# Fitting a nanobody to a DNA-packaging protein

How does a binder cover a surface on which greasy and charged side chains lie side by side? This site on a DNA-packaging protein from Bacillota is mostly helical, with leucines and phenylalanines among lysines and an aspartate. Covering the former sheds water favourably, while burying the latter is costly without polar partners.

Target: MIGLNELKLALRIDTSDDDPLLNIFMGTASDYVKGAIGDRIPDFYDNNFKFDTAVILLTDHYYKTRSATDETDLKKVPFGVTTLILQMKGDYLYALQQSSADSAT

Starting nanobody: QVQLVESGGGLVQAGGSLRLSCAASGSLGRIYSSGWYRQAPGKQRELVAAIFLLGLIIYADSVKGRFTLSRDNAKNTVYLQMNSLKPEDTAVYYCNVETMREYWGQGTQVTVSS

Structure prediction before any mutation:
Amino acid sequence: MIGLNELKLALRIDTSDDDPLLNIFMGTASDYVKGAIGDRIPDFYDNNFKFDTAVILLTDHYYKTRSATDETDLKKVPFGVTTLILQMKGDYLYALQQSSADSAT
Amino acid sequence: QVQLVESGGGLVQAGGSLRLSCAASGSLGRIYSSGWYRQAPGKQRELVAAIFLLGLIIYADSVKGRFTLSRDNAKNTVYLQMNSLKPEDTAVYYCNVETMREYWGQGTQVTVSS
């Protein structure tokens, strides 16, 4: 998973004032994305550019909407994140099938 | 406010090529992703190709090697080069751009005849 410095570079955030909040949002985003895909492949998210991109996008969404007075903004998952989740879900299910096939041989 | 203007669709014979373009009419701010989705009658809208923040490009498996997504940041325009077109590529193609807001084009019909 990417770190805070990499996140801040990607989002062009130049200050440290919100670093604790950004860390919380990154953790929340990571949990959301993994929860939508699966946890039965231990290294699936390691060095995974789709996962890193999804976490960055969702973290920025949380960050940009943190002061919203309407909870509807907080519930909306960006369409690009949904696209990445769907692509990774396909990759994940394929990897599970390959594991089962390998065991059967 | 901001509108996406799609062009380049039409009727083409199998094996042919089309180039779709999508230009924004106005200022968008930070772009998280841009690309193309398509919807055939009776099917759900599906990804064709998208480019994301940091430069990740994703293609649907069915179009890999045949379609190429590119972006001209100066013109705020994204292009889809579609080569070796097949009848199953027939669909309405939608441009998508995501910032803090979600923008979609009106759709352009691509029809590939056998």

All structures here are modelled, and every effect on binding is a prediction drawn from them. Numbering is sequential along each chain, not by an antibody scheme. Each variant is compared with its parent, the best design so far.

## CDR2 and its neighbouring loops

How does L28I/L53I/M100R/E102D compare with the parent?

Result: It falls far short in predicted affinity, and no reliable binding mode emerges. In the parent, binder Leu53 rests against target Leu57, Met100 against target Lys64, and Glu102 against target Phe79 while pairing with Lys76. Leu28 makes no lasting contact. Arginine could repel Lys64 and the shorter aspartate could miss Lys76, but the four changes cannot be separated.

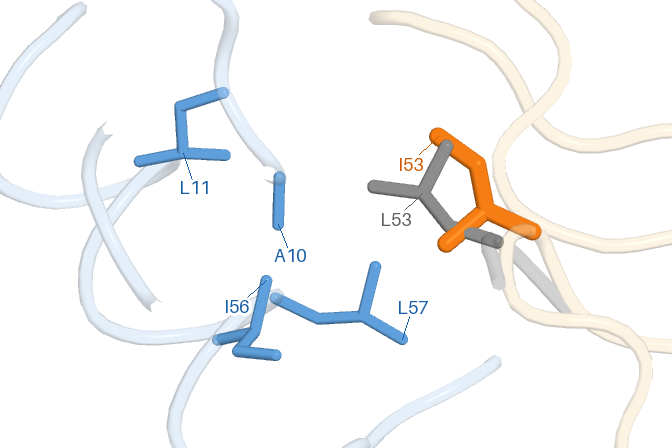
L53I beside target Ala10, Leu11, Ile56 and Leu57, with the old side chain gray, the new one orange and the target's residues blue. Each close-up shows one of several predicted models, with close polar atoms joined by dashes; a bond that most other predictions lack is treated as absent in the text.

What is the verdict on L56I?

Result: Strongly unfavourable; computed binding drops and the placement becomes uncertain. Binder Leu56 lies against target Phe49 and Lys50. Isoleucine is equally greasy but branches nearer the backbone, which suggests that shape matters here.

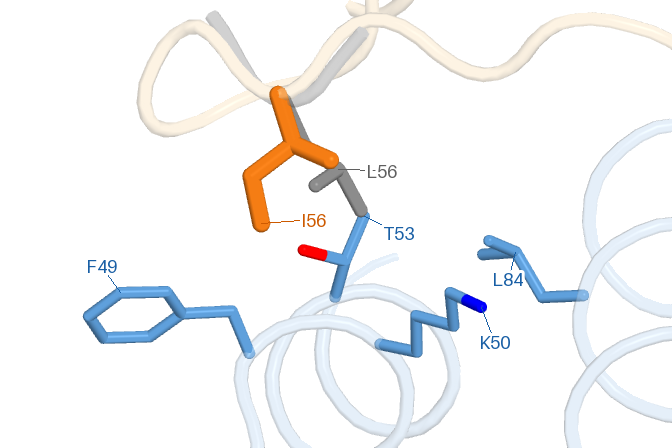
L56I near target Phe49, Lys50, Thr53 and Leu84.

Does L54S improve affinity?

Result: No, predicted affinity falls steeply, with no dependable docking. Binder Leu54 covers target Ala10 and Phe49, a nonpolar patch that a small, polar serine probably leaves exposed.

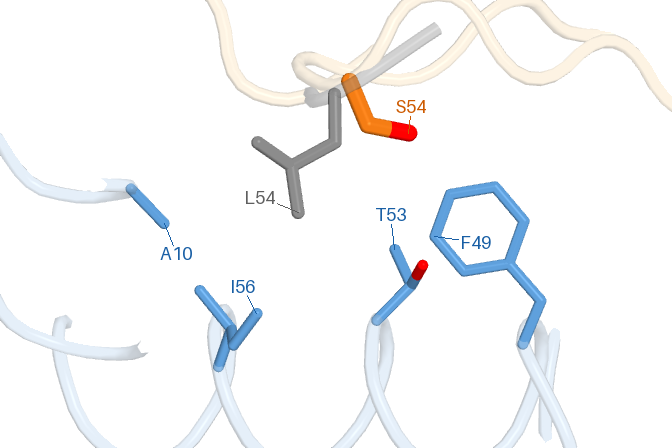
L54S, laid onto the parent's pose, near target Ala10, Phe49, Thr53 and Ile56.

What does L28I/G29S/L53I/M100R do to affinity?

Result: It greatly reduces predicted affinity and leaves the complex ill defined. Binder Leu28 and Gly29 have no steady target partners, whereas Leu53 and Met100 meet target Leu57 and Lys64. Glu102 is retained, so the three changes shared with the first variant come under suspicion, though G29S could also contribute.

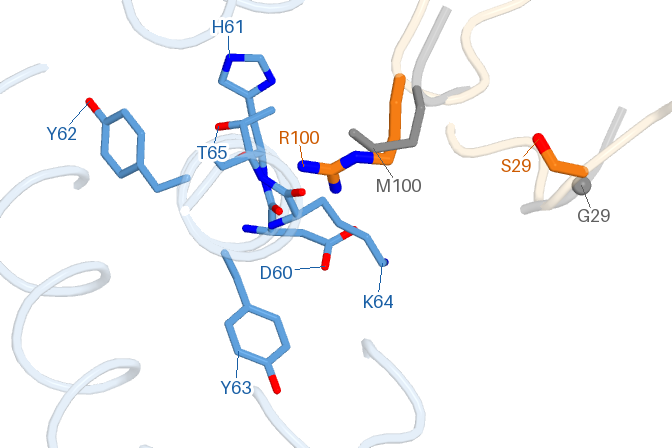
M100R and G29S, laid onto the parent's pose, beside the target stretch from Asp60 to Thr65.

## Around the target's Asp60, Lys64 and Gly80

Would S33A disrupt binding?

Result: Yes, modelled binding weakens, and the orientation is no longer secure. Binder Ser33 only grazes target Gly80, too little contact to explain the loss. Its hydroxyl may help organise the binder's own loops.

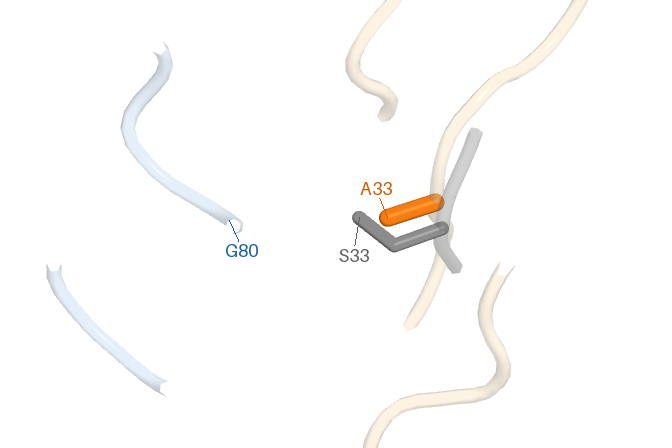
S33A near target Gly80.

How does R30F/Y32H/F52L/L54R measure up to the parent?

Result: It is predicted to bind far less well, with no convincing fit. Binder Arg30 normally forms a salt bridge with target Asp60 and a hydrogen bond to the Leu11 backbone, and phenylalanine can do neither. Tyr32 also bonds to Asp60. Binder Phe52 spans target Thr53, Leu57, Gly80, Thr83 and Leu84, a broad surface for a leucine, while L54R brings charge to a nonpolar patch. Any of these could be responsible.

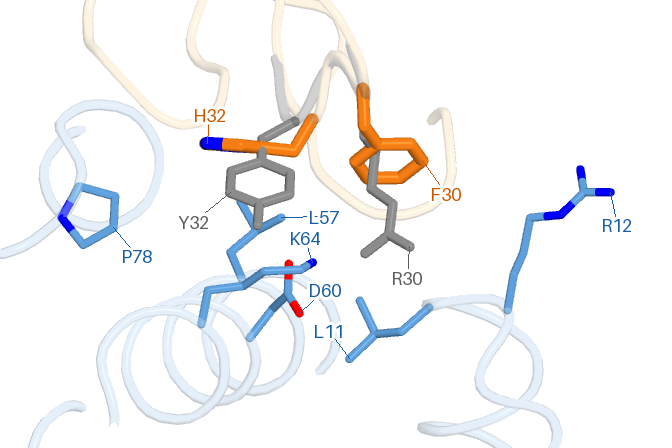
R30F and Y32H, laid onto the parent's pose, near target Leu11, Leu57, Asp60 and Lys64.

What verdict does M100Q earn?

Result: Unfavourable; expected binding goes down and the docking is doubtful. Binder Met100 in CDR3 leans on target Lys64. Glutamine is similar in length, so its polarity may be the drawback.

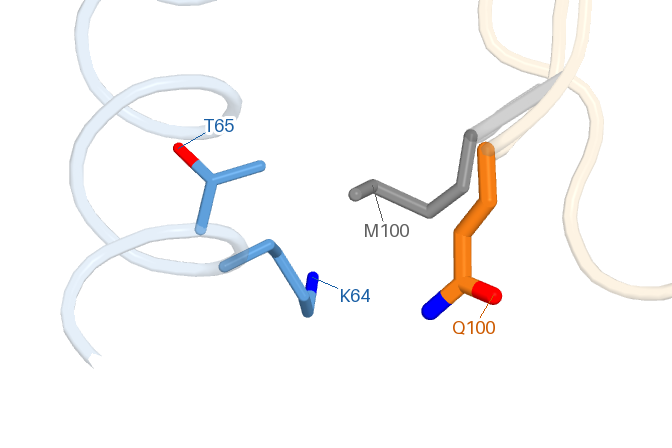
M100Q, laid onto the parent's pose, near target Lys64 and Thr65.

Is affinity improved by Y32L?

Result: No, predicted affinity is about steady, and the parent is kept. Binder Tyr32 contacts target Leu57 and hydrogen-bonds to Asp60, whereas leucine merely brushes Asp60 and Lys64. The backbone of binder Thr99 gains a hydrogen bond to Lys64, and Arg30 no longer crowds that like charge. These shifts may offset both the lost tyrosine contacts and Glu98's lost packing against target Phe79.

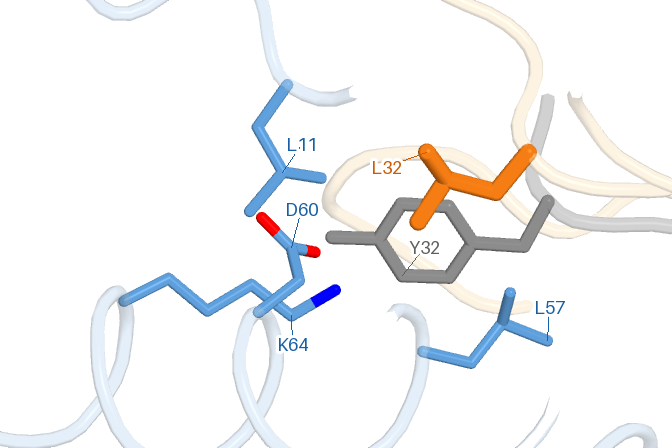
Y32L near target Leu11, Leu57, Asp60 and Lys64.

What effect does S33T/L56G/I58L/E102T have?

Result: It sharply lowers computed affinity, and no trustworthy arrangement is found. Glycine removes the binder side chain that covers target Phe49 and Lys50, and Thr102 cannot form a salt bridge with target Lys76. The other changes reshape binder Ile58, against target Lys50 and Gln87, and Ser33, beside Gly80. L56G is a plausible culprit but is not tested alone.

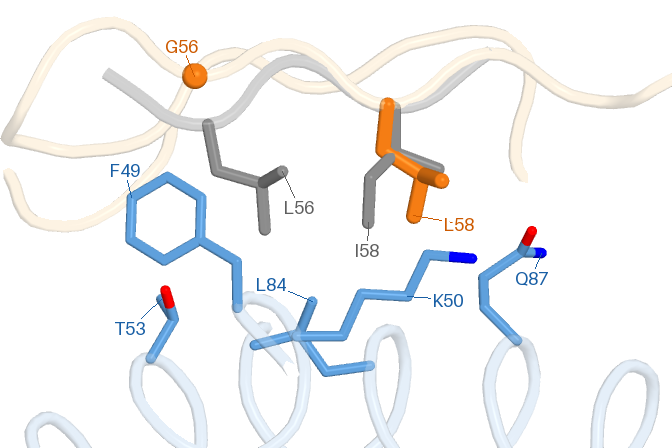
L56G and I58L, laid onto the parent's pose, near target Phe49, Lys50, Thr53, Leu84 and Gln87.

Would S33G disturb binding?

Result: Yes, severely in the prediction, which settles on no clear pose. The faint contact with target Gly80 again explains little. Glycine removes the hydroxyl, as alanine does, and may also loosen CDR1.

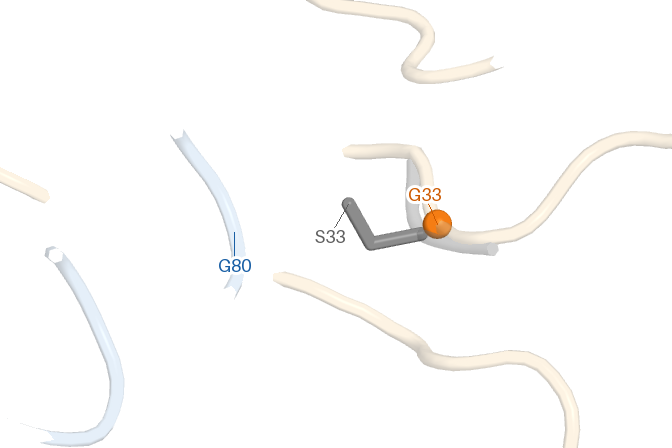
S33G near target Gly80.

How does M100E compare with the parent?

Result: It falls short in predicted affinity, and its position on the target is uncertain. Glutamate might seem a natural partner for target Lys64, but exposed salt bridges often repay little of the cost of shedding water. Together with M100Q, this suggests that binder position 100 prefers a less polar side chain.

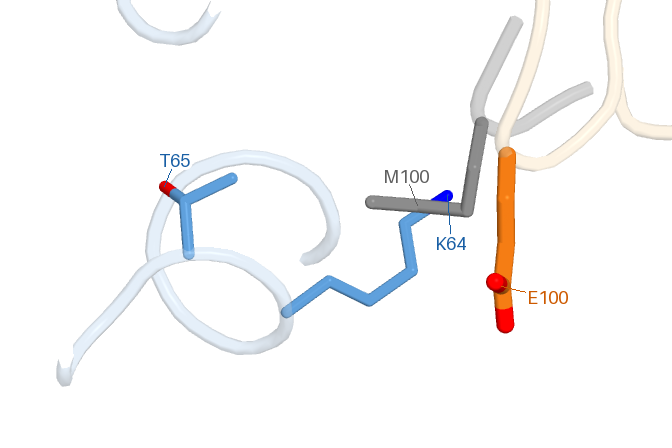
M100E near target Lys64 and Thr65.

What is the verdict on S33N/L53F/Y59Q/M100W?

Result: Favourable; predicted binding goes up, and this variant becomes the parent. Binder Phe53 reaches target Ala10 and Ile56 as well as Leu57, the leucine's only partner. Asn33 stays polar and skims target Leu57 and Gly80, Gln59 remains marginal at Gln87, and Trp100 has no persistent target contact. Binder Ile58 trades target Gln87 for Leu84, and Phe52 loses Thr83. Wider nonpolar coverage by Phe53 is an attractive explanation, but the credit belongs to the set.

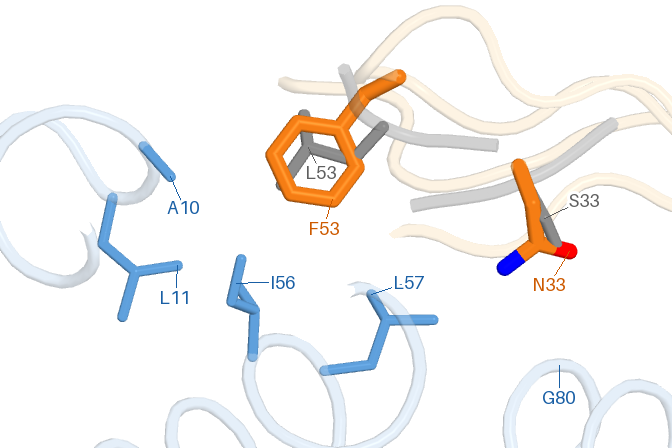
L53F and S33N near target Ala10, Leu11, Ile56, Leu57 and Gly80.

## The Phe79 and Gln87 side, and the CDR1 edge

Does E102Q improve on this parent?

Result: No, modelled affinity drops a long way. Glutamate and glutamine at binder position 102 both rest on target Phe79, and the only contact lost is a hydrogen bond from binder Tyr32 to target Lys64. That hardly accounts for so large a fall. Attraction to target Lys76 may matter, although this parent shows no salt bridge to it.

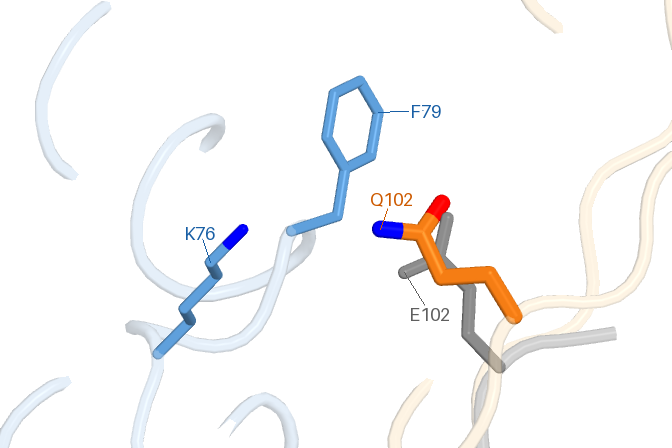
E102Q near target Lys76 and Phe79.

What does Q59Y do to affinity?

Result: It raises predicted affinity, so the restored tyrosine is carried forward. Binder Gln59 hardly meets target Gln87, whereas Tyr59 hydrogen-bonds to it through the binder's backbone. Binder Ile58 regains contact with Gln87 as Leu47 loses it. The ring probably acts indirectly, by positioning this strand.

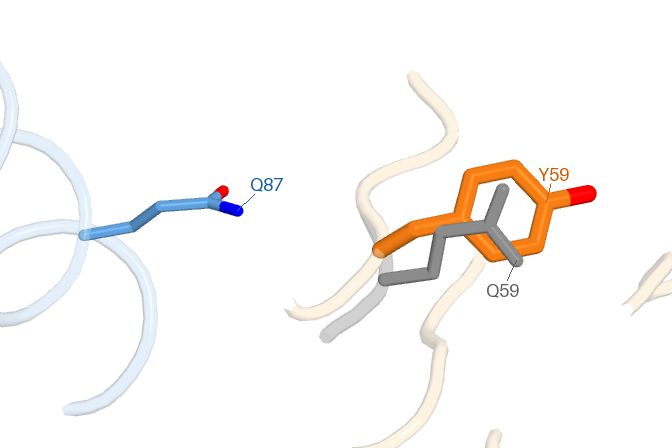
Q59Y near target Gln87.

Would E98L disrupt binding?

Result: Yes, computed binding suffers badly, and no credible pose remains. Binder Glu98 lies against target Pro78 and Phe79 and accepts hydrogen bonds from the backbone of Phe79 and Gly80. Leucine offers no acceptor, so it would likely leave those backbone NH groups unsatisfied.

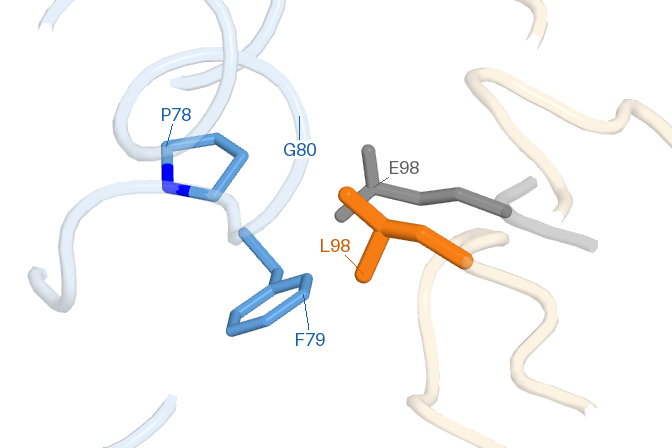
E98L near target Pro78, Phe79 and Gly80.

How does Y32D compare with the parent?

Result: It outperforms the parent in predicted affinity and is adopted. Binder Asp32 keeps contact with target Leu57, but gives up the tyrosine's hydrogen bonds to Asp60 and Lys64 and sits near Asp60's like charge. Meanwhile, binder Arg30 regains its salt bridge with Asp60, and Leu47 returns to target Gln87. The smaller, acidic residue may help position Arg30, since its own contacts do not explain the gain.

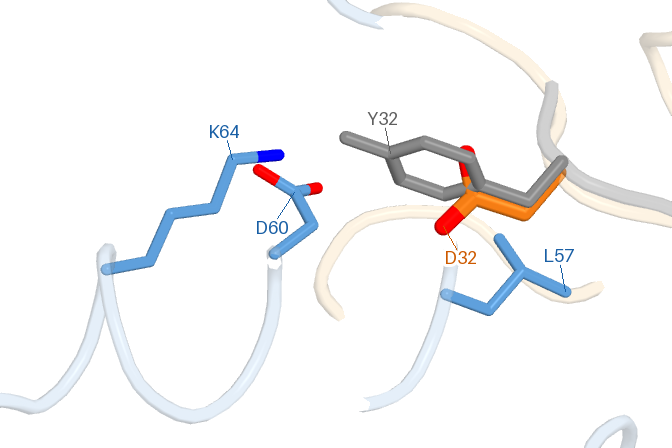
Y32D near target Leu57, Asp60 and Lys64.

## What the target asks of a binder

The best design carries Y32D/S33N/L53F/M100W. It is predicted to bind far better than the starting nanobody, with a confidently modelled interface.

Final nanobody: QVQLVESGGGLVQAGGSLRLSCAASGSLGRIDNSGWYRQAPGKQRELVAAIFFLGLIIYADSVKGRFTLSRDNAKNTVYLQMNSLKPEDTAVYYCNVETWREYWGQGTQVTVSS

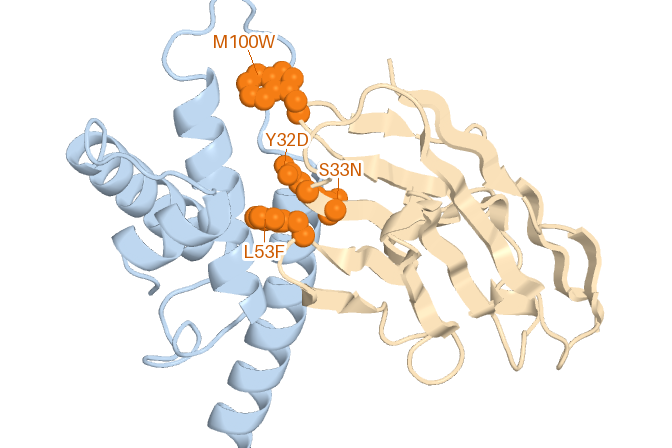
The final complex, with the target pale blue, the binder pale orange and the side chains that differ from the start as orange spheres.

The predictions favour a nonpolar, well-fitted CDR2. Binder Phe52 spans target Thr53, Leu57, Gly80 and Leu84, while Phe53 retains Leu57, though not its wider contacts, in the final model. Leu54 covers target Ala10, Leu56 covers Phe49 and Lys50, and Ile58 reaches Leu84 and Gln87, with tyrosine preferred to glutamine at 59. Binder Tyr37 and Trp104 meet target Phe79, and Leu47 meets Thr83 and Gln87.

Around this core, the models favour specific polar residues on the binder: Glu98 for the target backbone at Phe79 and Gly80, Glu102 beside Phe79, and Arg30 for Asp60, with aspartate at 32. Position 33 appears to suit serine or asparagine, and position 100 methionine or tryptophan.

The predictions argue against serine at binder position 54, isoleucine at 56, alanine or glycine at 33, leucine at 98, glutamine or glutamate at 100, and glutamine at 102.